# Reading an antibody interface against a TerB family protein

The target is a bacterial TerB family tellurite resistance protein, possibly a single domain of it. The binder is an antibody Fv, with its heavy chain written HC and its light chain LC; numbering runs sequentially along each chain.

Target sequence: MMKYKIKKDQVQDILAIVLCIASKDGIISQTELTTLKKEFSNIFTLKLTDKQNNQALEDFFSSNDQIEDYLEKIEDHELRIPILRLSLISAASDGFDIKENIGYQKALMIWNLSNEEDVLKREDSSDSE

Starting design: VH: DVQLQESGPSLVKPSQTLSLTCSVTGDSVESNIWSWIRKFPGNRLEYMGYVNFAGDKYYNPSLKSRISITRDTSKNQYYLDLNSVTTEDTATYYCANGFGRYWGQGTLVTVSA VL: DIVLTQSPATLSVTPGNSVSLSCRASQSIYRMLHWYQQKSHESPRLLIKYASKSESGIPSRFRGRGRGTRFRLSINSVETEDFGMYFCQQGDEDPDTFGGGTKLEIK

A model of the two together, with the target as the first chain:
């Protein structure tokens, strides 16, 4: 059972954030796309379809929207950390340097999160409740 | 800045293959999803299929045994082949990007003996 | 396939008046509905995507709303250049499908 429930119509906003972070100079690799599809299904209860992925990519390449536009659309605050974790895993598959990722740093700032204390936190240590 | 232009025959005989070319300028054919859409007499639109960023293809099941969509990155073009046409394939054929933000001007193809 | 039913088939309006065009889906398509305009002898033009998001350069008098199975395109204060065909398209499930269209014509 996947950890986080999302609605089908949130998928495009989530993917937009991930693609803004995972891309380098407007380019995203096949390796990153394959990882994104796989890890999306590991993190969320919905399975990412090829159609949803294609729609998100087309939106990403045809839009001048900034990551800020999509960050504000995520109203369910418990999704913030899982979205950023998906972004990191997707970006890391291509050796991406997170320190230089402006989109990721903006997301941390706007969502008031810490990379070390929130996103990279050891969830296993907190499962004792 | 993105422009699409269809080219190909305006008249095709039944049982032959309809072949159309879409020339893309202002974007790389590898940087978008490229589709074919047709409009029948009477204003009915049908989404025929696409080729995506990775070169993967989707075809409308109503056409699946007859349709092929391919691309040529060196010419920055993509293509429609529709086999075994009948008079019911008479339509205006459009190339478009996947979300239909950019459309060609459309080309009328008549299938007639 | 998902069927989109547009109504009315024809809508006659005097310029300056406002109109609302309807699109109904045979099943929930969430917000995965897009609106196109097609004038005579022109290619379709994308107006609204995802039910309510206006494309760049589209006049603000065009507004989309709806979710699930019922969608509307509103045109406030219709202008003479607005006459033509309007199509809805769903992008929720393959194959994408289109409605039969609404013709907006001068009264």
């Amino acid at each position: 059972m996947m950890k986080y429930k999302i609605k089908k119509d949130q998928v495009q906003d989530i993917l937009a954030i991930v693609l803004c972070i995972a891309s380098k100079d407007g380019i995203i690799s096949q390796t990153e796309l394959t990882t994104l599809k796989k890890e999306f299904s590991n993190i969320f209860t919905l399975k990412l379809t090829d159609k949803q992925n294609n729609q998100a990519l087309e939106d990403f390449f045809s839009s001048n929207d900034q990551i800020e536009d999509y960050l504000e659309k995520i109203e369910d605050h418990e999704l913030r950390i899982p979205i950023l974790r998906l972004s990191l895993i997707s970006a890391a598959s291509d050796g991406f340097d997170i320190k230089e990722n402006i989109g990721y740093q903006k997301a941390l700032m706007i969502w008031n999160l810490s990379n070390e204390e929130d996103v990279l936190k050891r969830e296993d240590s907190s499962d004792s409740e | 800045d993105v422009q699409l232009q269809e080219s190909g025959p305006s008249l095709v005989k039944p049982s032959q293959t309809l072949s159309l070319t879409c020339s893309v300028t202002g974007d790389s054919v590898e940087s978008n999803i490229w589709s074919w859409i047709r409009k029948f007499p009477g204003n009915r639109l049908e989404y025929m299929g696409y080729v995506n960023f990775a070169g993967d293809k989707y075809y409308n099941p109503s056409l699946k045994s007859r349709i092929s969509i391919t691309r040529d990155t060196s010419k920055n073009q993509y293509y429609l082949d529709l086999n075994s046409v009948t008079t019911e394939d008479t339509a205006t054929y459009y190339c478009a990007n996947g979300f239909g933000r950019y459309w060609g001007q459309g080309t009328l193809v008549t299938v007639s003996a | 396939d998902i069927v989109l039913t547009q109504s009315p088939a024809t809508l006659s309006v005097t310029p300056g008046n406002s109109v609302s065009l309807s699109c109904r889906a045979s099943q929930s398509i969430y917000r995965m509905l897009h609106w196109y305009q097609q004038k005579s002898h022109e290619s379709p033009r994308l107006l609204i995507k995802y039910a309510s998001k206006s494309e760049s350069g589209i006049p603000s008098r065009f507004r989309g709303r709806g979710r699930g199975t019922r969608f509307r395109l509103s045109i406030n204060s219709v202008e003479t250049e607005d006459f033509g065909m309007y199509f809805c398209q769903q992008g929720d499930e393959d194959p994408d499908t289109f409605g039969g269209g609404t013709k907006l014509e001068i009264k």

The starting design sits across a largely helical, highly charged face of the target. HC covers target Asn54, Leu57, Glu58, Phe61 and Ser62, with Phe53 providing much of the nonpolar contact. LC lies over target Lys8, Asp9, Asp13, Lys51 and Asp59, where its acids face lysines and its basic residues face aspartates.

Everything reported here, structures and outcomes alike, is a model's prediction and not a laboratory result, so whether any of these designs really binds is unknown. Each candidate is compared with the template, the best design so far, and replaces it only if it is predicted to be better.

## 1. LC Gly91 to Pro

Gly91 is in CDR-L3, where its backbone hydrogen-bonds to target Gln55. The mutation puts a proline at this point in the loop.

The candidate scores far below the template, which stays as it was. The model no longer settles on a reliable placement, so there are no new contacts to interpret. Proline's rigid ring probably restricts a backbone that glycine leaves flexible.

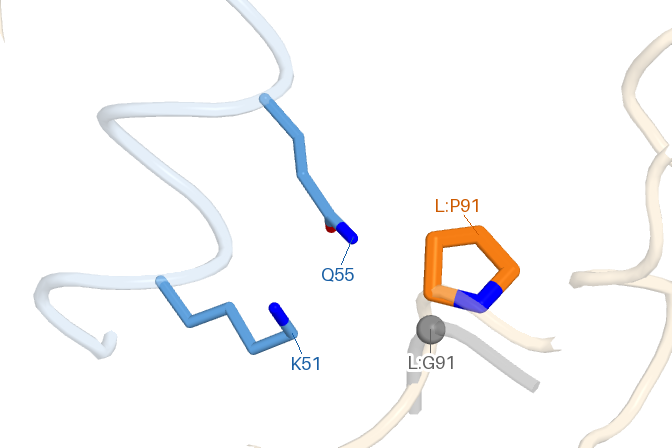
Close-up of LC Gly91 to Pro, with the old side chain in gray, the new one in orange and target residues Lys51 and Gln55 in blue. These views use one predicted model apiece and draw its polar contacts as dashes; the description keeps to bonds found in a majority of the models.

## 2. HC Tyr50 to Lys

Tyr50, in CDR-H2, hydrogen-bonds to target Asn54. Lysine replaces its aromatic ring and hydroxyl with a flexible, positively charged chain.

This mutation is predicted to weaken binding severely, and the template is kept. The pose is too uncertain to show what Lys50 would touch. A likely factor is the loss of the tyrosine hydroxyl, a natural partner for a polar residue such as asparagine.

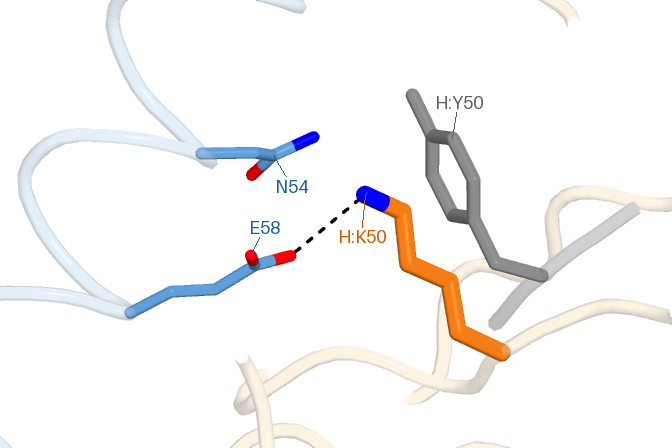
Close-up of HC Tyr50 to Lys, with target residues Asn54 and Glu58.

## 3. HC Tyr50 to His and HC Phe53 to Ile

Both mutations fall in CDR-H2. In the template, Tyr50 hydrogen-bonds to target Asn54, while Phe53 packs against target Leu57, Glu58 and Phe61. Histidine is smaller than tyrosine and has no hydroxyl; isoleucine stays nonpolar but is not aromatic.

Together they are predicted to be very harmful, so neither is carried forward. The complex has no dependable predicted arrangement. Losing the hydroxyl and the broad phenyl ring may both matter, but the pair cannot show how much each contributes.

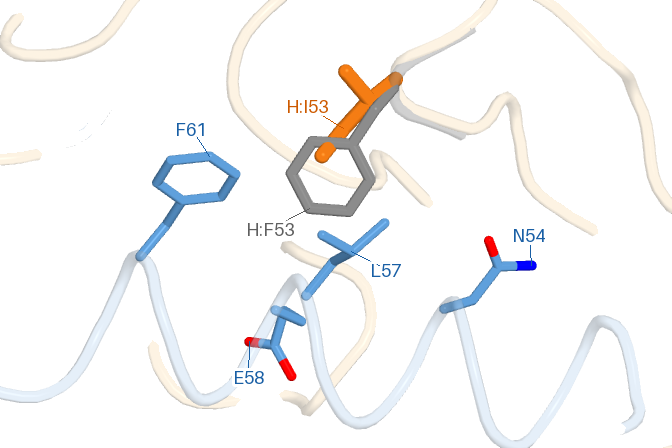
Close-up of HC Phe53 to Ile, with the variant laid onto the earlier design's pose and target residues Asn54, Leu57, Glu58 and Phe61 shown.

## 4. HC Arg101 to Pro and LC Asp96 to Asn

Arg101, in CDR-H3, uses its side chain to hydrogen-bond to the backbone of target Ser62. Asp96, in CDR-L3, forms a salt bridge with target Lys51. One mutation removes a long basic side chain, and the other neutralizes an acid.

Predicted binding drops sharply, and the template is unchanged. No trustworthy interface emerges for either new residue. Proline cannot replace arginine's polar contact and asparagine cannot replace aspartate's charge, but which loss counts for more is unresolved.

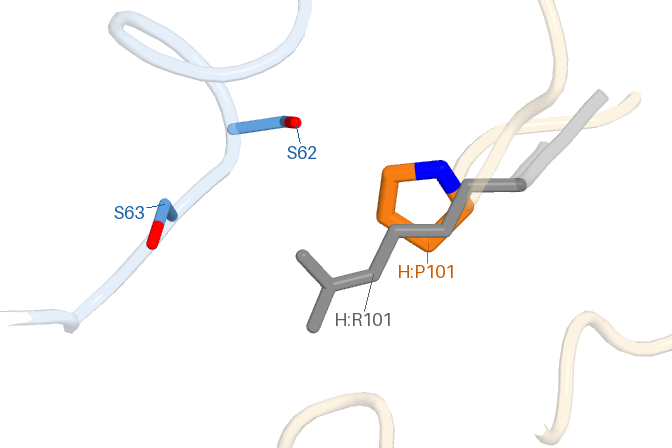
Close-up of HC Arg101 to Pro, with target residues Ser62 and Ser63.

## 5. LC Asp92 to Gly

Asp92, in CDR-L3, forms a salt bridge with target Lys8. Glycine removes the side chain altogether.

The candidate ranks far below the template, which remains in place. The model cannot place the binder with confidence. The simplest inference is that Lys8 loses its acidic partner.

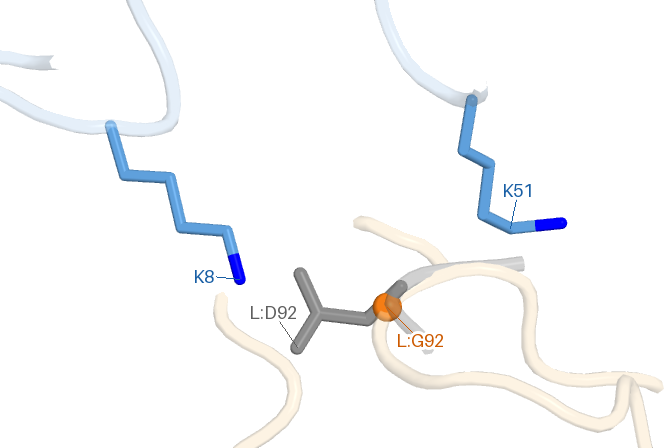
Close-up of LC Asp92 to Gly, with the variant laid onto the earlier design's pose and target residues Lys8 and Lys51 shown.

## 6. LC Arg31 to Glu and LC Asp92 to Tyr

Arg31, in CDR-L1, hydrogen-bonds through its side chain to the backbone of target Asp9 and forms a salt bridge with target Asp13. Asp92 again pairs with target Lys8. The first mutation reverses a charge; the second swaps an acid for a large, neutral aromatic.

This combination is predicted to diminish binding greatly, and neither mutation is kept. No clear binding arrangement is predicted. Glu31 would bring negative charge toward target aspartates while Tyr92 gives up the charge facing Lys8, so either change could contribute.

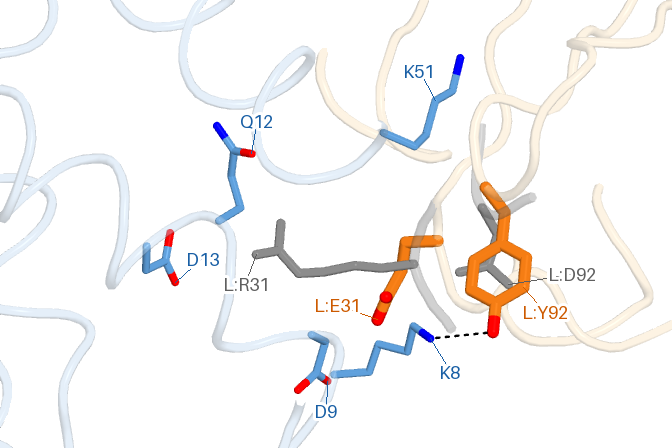
Close-up of LC Asp92 to Tyr and LC Arg31 to Glu, with target residues Lys8, Asp9, Gln12, Asp13 and Lys51.

## 7. LC Asp94 to Tyr

Asp94, also in CDR-L3, both packs against target Lys51 and forms a salt bridge with it. Tyrosine offers more surface but no negative charge.

The mutation is predicted to be strongly harmful, leaving the template as it was. Its contacts cannot be read from so uncertain a pose. Extra aromatic surface does not appear to compensate for the lost charge opposite Lys51.

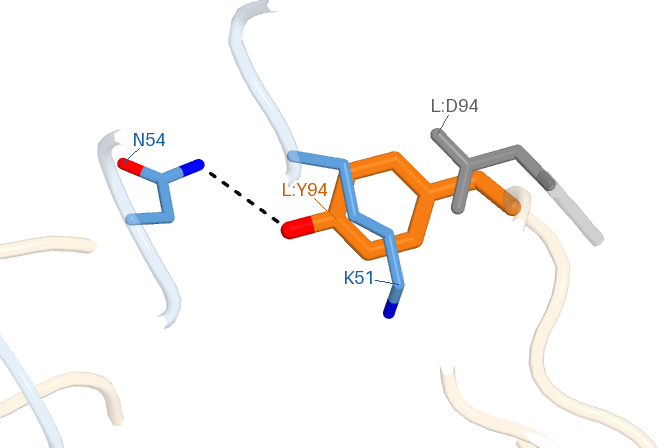
Close-up of LC Asp94 to Tyr, with target residues Lys51 and Asn54.

## 8. LC Glu93 to Trp

Glu93 lies between two acids that make salt bridges, yet it only grazes target Lys51 itself. Tryptophan is far bulkier and uncharged.

Despite the original residue's slight contact, the candidate scores far below the template and is not adopted. The predicted placement is unreliable, and the starting contacts do not explain so large a drop. Tryptophan's bulk may disturb the neighboring acids, though this is only a possibility.

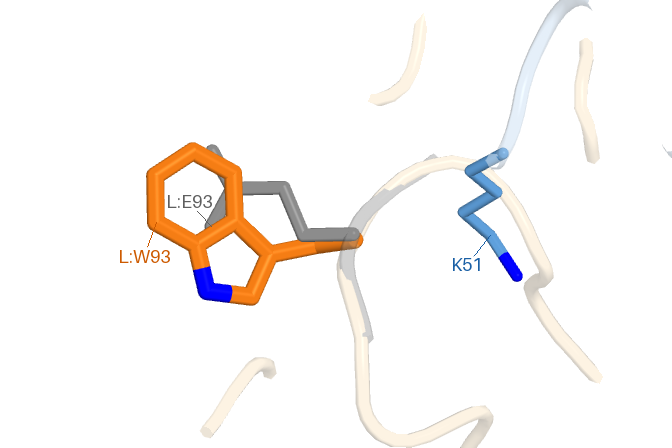
Close-up of LC Glu93 to Trp, with the variant laid onto the earlier design's pose and target residue Lys51 shown.

## 9. LC Asp92 to Tyr

Here the tyrosine mutation at Asp92 is made alone, with Arg31 intact. The residue at stake is again the acid paired with target Lys8.

Binding is predicted to weaken greatly, and the template stays. As a single change, Tyr92 is enough to leave the model without a confident pose. Glycine and tyrosine differ greatly in size but both lack aspartate's negative charge, which points to charge as the likely requirement.

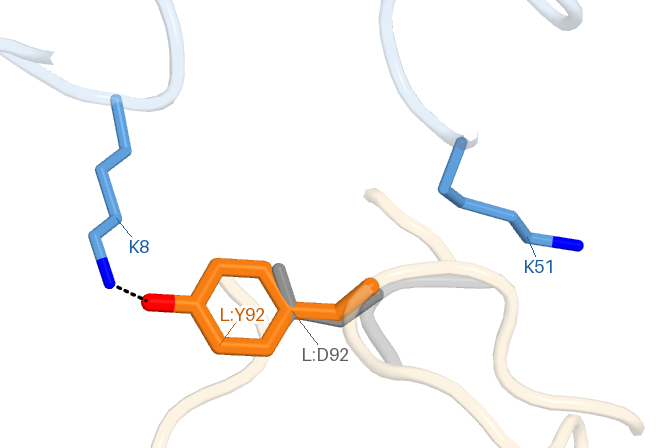
Close-up of LC Asp92 to Tyr, with target residues Lys8 and Lys51.

## 10. LC Asp94 to Ser

Asp94 packs on target Lys51 and forms a salt bridge with it. Serine is small and polar, but neutral.

The result is another large predicted loss, so Asp94 is retained. The model offers no firm placement for the serine variant. Neither a small polar residue nor a large aromatic one substitutes here, consistent with a need for negative charge beside Lys51.

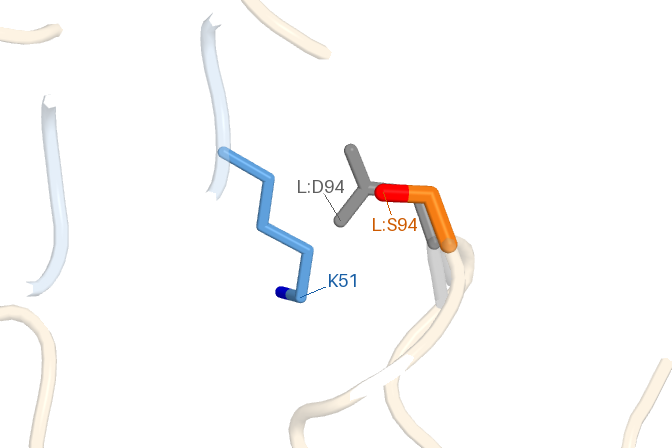
Close-up of LC Asp94 to Ser, with the variant laid onto the earlier design's pose and target residue Lys51 shown.

## 11. HC Arg101 to Tyr and LC Arg31 to Ser

Two arginines are replaced. HC Arg101 hydrogen-bonds to the backbone of target Ser62; LC Arg31 contacts the backbone of target Asp9 and forms a salt bridge with target Asp13.

This candidate scores above the template, and both mutations are carried forward. Tyr101 packs on target Glu58, Asp59, Ser62 and Ser63 and hydrogen-bonds to Asp59, while Ser31 keeps a hydrogen bond to Asp9 through its own backbone. Nearby, HC Asn32 and Asn97 gain hydrogen bonds to Ser62, although LC Lys49 and Lys53 lose salt bridges to Asp59 and Asp65. Tyrosine's combination of aromatic surface and a polar hydroxyl may suit this mixed patch, but the benefit cannot be assigned to either mutation alone.

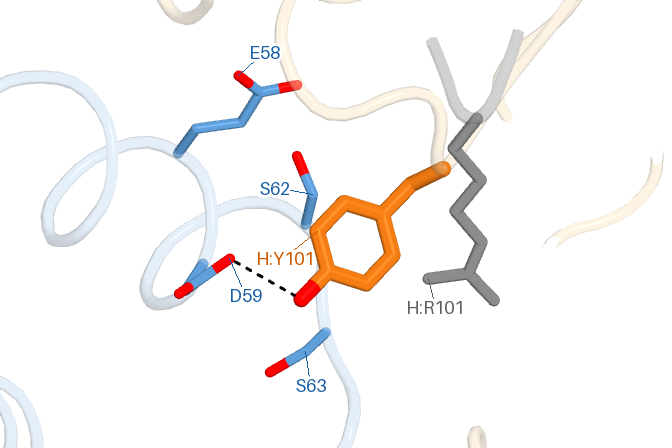
Close-up of HC Arg101 to Tyr, with target residues Glu58, Asp59, Ser62 and Ser63.

## 12. HC Asn32 to Gly

Asn32, in CDR-H1, now hydrogen-bonds to target Ser62. Glycine leaves no side chain to do so.

The mutation is predicted to weaken binding, and Asn32 stays. Gly32 only skims target Glu58 and Phe61. HC Phe53 picks up target Leu33 but loses Phe61, and LC Lys53 loses its packing on Tyr70. The missing polar side chain is the most direct explanation.

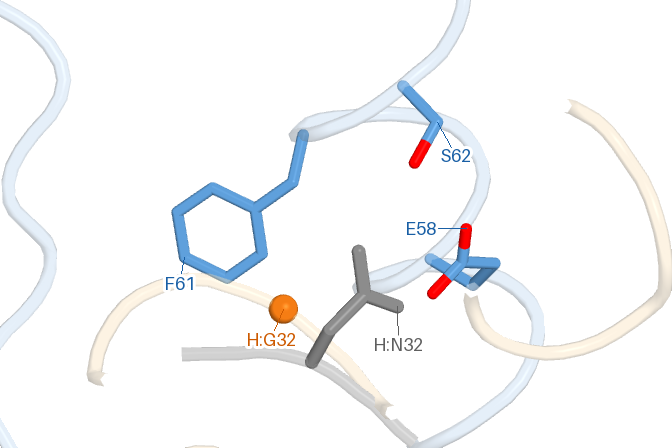
Close-up of HC Asn32 to Gly, with target residues Glu58, Phe61 and Ser62.

## 13. LC Ser56 to Asn

Ser56, in CDR-L2, makes only marginal contact with target Asn64. Asparagine is also polar but reaches a little farther.

The mutation is predicted to be harmless, scoring about level with the template, and it is not carried forward. Asn56 does gain a side-chain hydrogen bond to the backbone of target Asn64. One more polar contact in this loop apparently adds little.

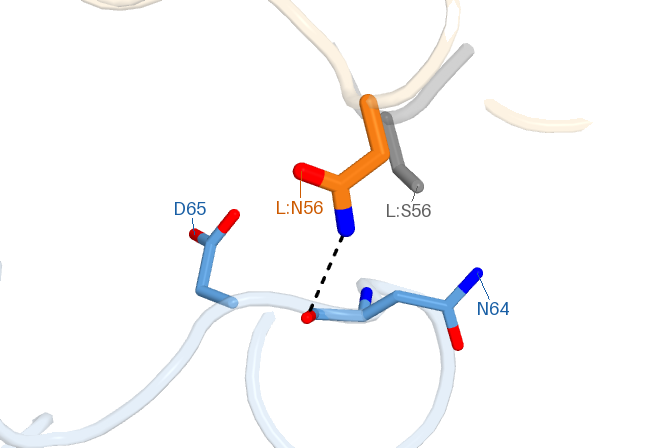
Close-up of LC Ser56 to Asn, with target residues Asn64 and Asp65.

## 14. HC Ala54 to Phe

Ala54 is in CDR-H2 beside Phe53 and has no lasting contact with the target. Phenylalanine adds a large nonpolar ring.

The candidate is predicted to bind more strongly than the template, and Phe54 is kept. The new ring packs on target Gln30 and Leu33, while HC Asn97 gives up its contacts with Glu58. Covering nonpolar Leu33 with an aromatic side chain is a plausible source of the gain.

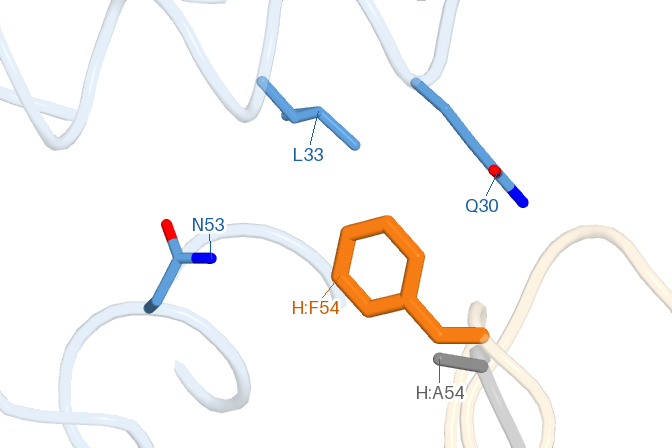
Close-up of HC Ala54 to Phe, with target residues Gln30, Leu33 and Asn53.

## 15. LC Lys53 to Arg

Lys53, in CDR-L2, packs on target Asp65 and Tyr70 and forms a salt bridge with Asp69. Arginine keeps the positive charge on a larger head group.

This conservative change is predicted to boost binding, and Arg53 joins the template. It exchanges the earlier contacts for a salt bridge with target Asp13 and packing on Lys73, despite the like charge there. Pairing with Asp13 may help, but with contacts both gained and lost, the improvement is not fully explained.

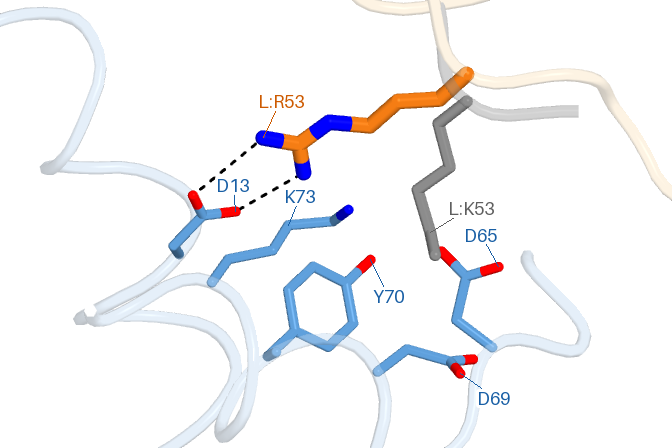
Close-up of LC Lys53 to Arg, with target residues Asp13, Asp65, Asp69, Tyr70 and Lys73.

## 16. HC Asn52 to Asp and HC Tyr101 to Arg

Asn52, in CDR-H2, now only brushes target Asn54. Tyr101 packs on Glu58, Asp59, Ser62 and Ser63 and hydrogen-bonds to Asp59. The mutations add an acid at 52 and restore the starting arginine at 101.

The pair is predicted to be harmful, so both template residues stay. Arg101 forms a salt bridge with Asp59 and still packs on the two serines, but loses Glu58; Asp52 remains peripheral. HC Asn97 and Phe99 even gain contacts, with Glu58 and Gln55. Loss of tyrosine's aromatic surface may outweigh the new charge pairing, though Asp52 could also contribute.

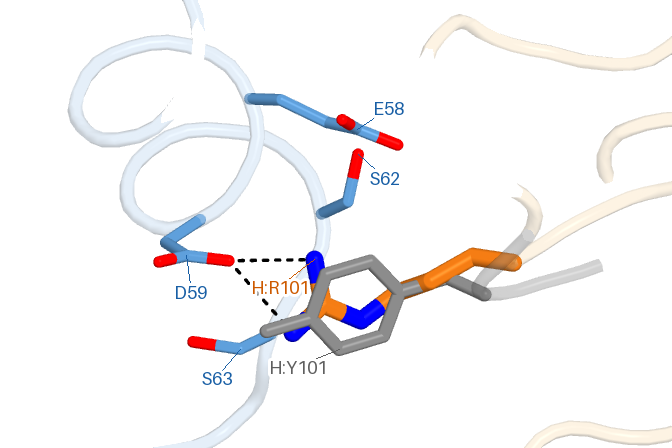
Close-up of HC Tyr101 to Arg, with target residues Glu58, Asp59, Ser62 and Ser63.

## 17. LC Ser31 to Phe

Ser31 hydrogen-bonds to target Asp9 through both its backbone and its side chain. Phenylalanine is much larger and nonpolar.

The candidate falls far below the template, and Ser31 is retained. Phe31 still packs on Asp9, but both hydrogen bonds are gone. A nonpolar ring is probably a poor replacement for polar contacts beside a charged aspartate.

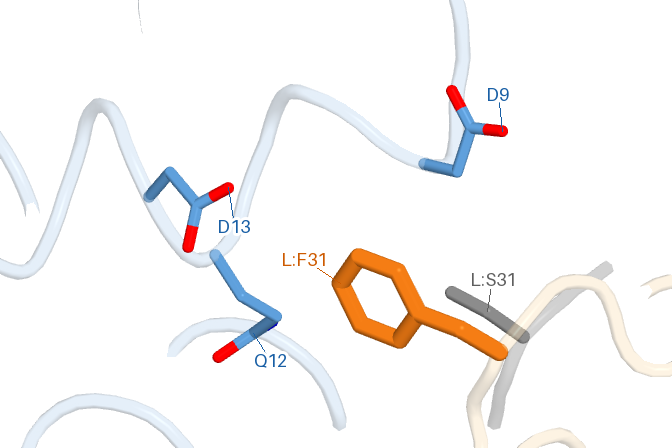
Close-up of LC Ser31 to Phe, with target residues Asp9, Gln12 and Asp13.

## The final design

The best design overall is the template that emerged from the LC Lys53 to Arg candidate. It carries HC Ala54 to Phe, HC Arg101 to Tyr, LC Arg31 to Ser and LC Lys53 to Arg, and is predicted to be far better than the starting design, with a confidently modelled interface.

Final design: VH: DVQLQESGPSLVKPSQTLSLTCSVTGDSVESNIWSWIRKFPGNRLEYMGYVNFFGDKYYNPSLKSRISITRDTSKNQYYLDLNSVTTEDTATYYCANGFGYYWGQGTLVTVSA VL: DIVLTQSPATLSVTPGNSVSLSCRASQSIYSMLHWYQQKSHESPRLLIKYASRSESGIPSRFRGRGRGTRFRLSINSVETEDFGMYFCQQGDEDPDTFGGGTKLEIK

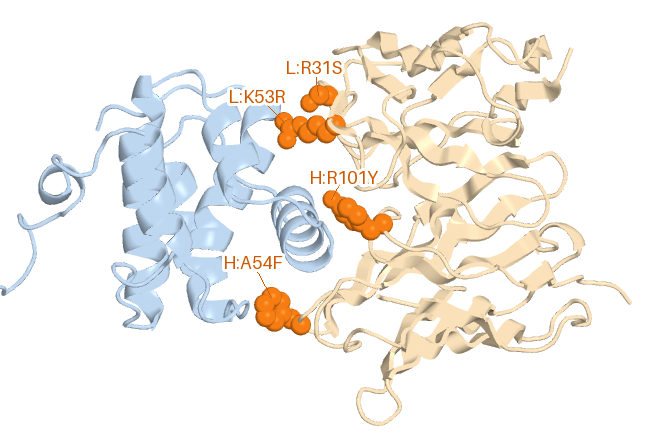
The whole final complex, with the target in pale blue, the binder in pale orange and the side chains that differ from the start as orange spheres.

## What this target wants from a binder

The predictions favor a division of labor. On HC, aromatic residues should cover the helical surface: Phe53 over Leu57 and Phe61, Phe54 over Gln30 and Leu33, and Tyr101 across Glu58, Asp59 and the neighboring serines. The case for Phe54 is the clearest, since it was tested alone; those for Phe53 and Tyr101 rest on paired changes. Polar side chains belong at Tyr50, facing Asn54, and at Asn32, facing Ser62.

On LC, the predictions favor keeping acids at 92 and 94, opposite Lys8 and Lys51, because every neutral replacement tried there is costly. Asp96 also pairs with Lys51, but its importance was never isolated. Position 91 favors glycine over proline, and position 31 favors a small polar residue over a bulky nonpolar one. Arginine is preferred to lysine at 53, within reach of Asp13.

What to avoid, then, is neutralizing the acids that face the lysines, stiffening or crowding CDR-L3, and placing a greasy ring against Asp9. Added contacts are no guarantee either: the extra hydrogen bond from Asn56 brings no clear predicted gain.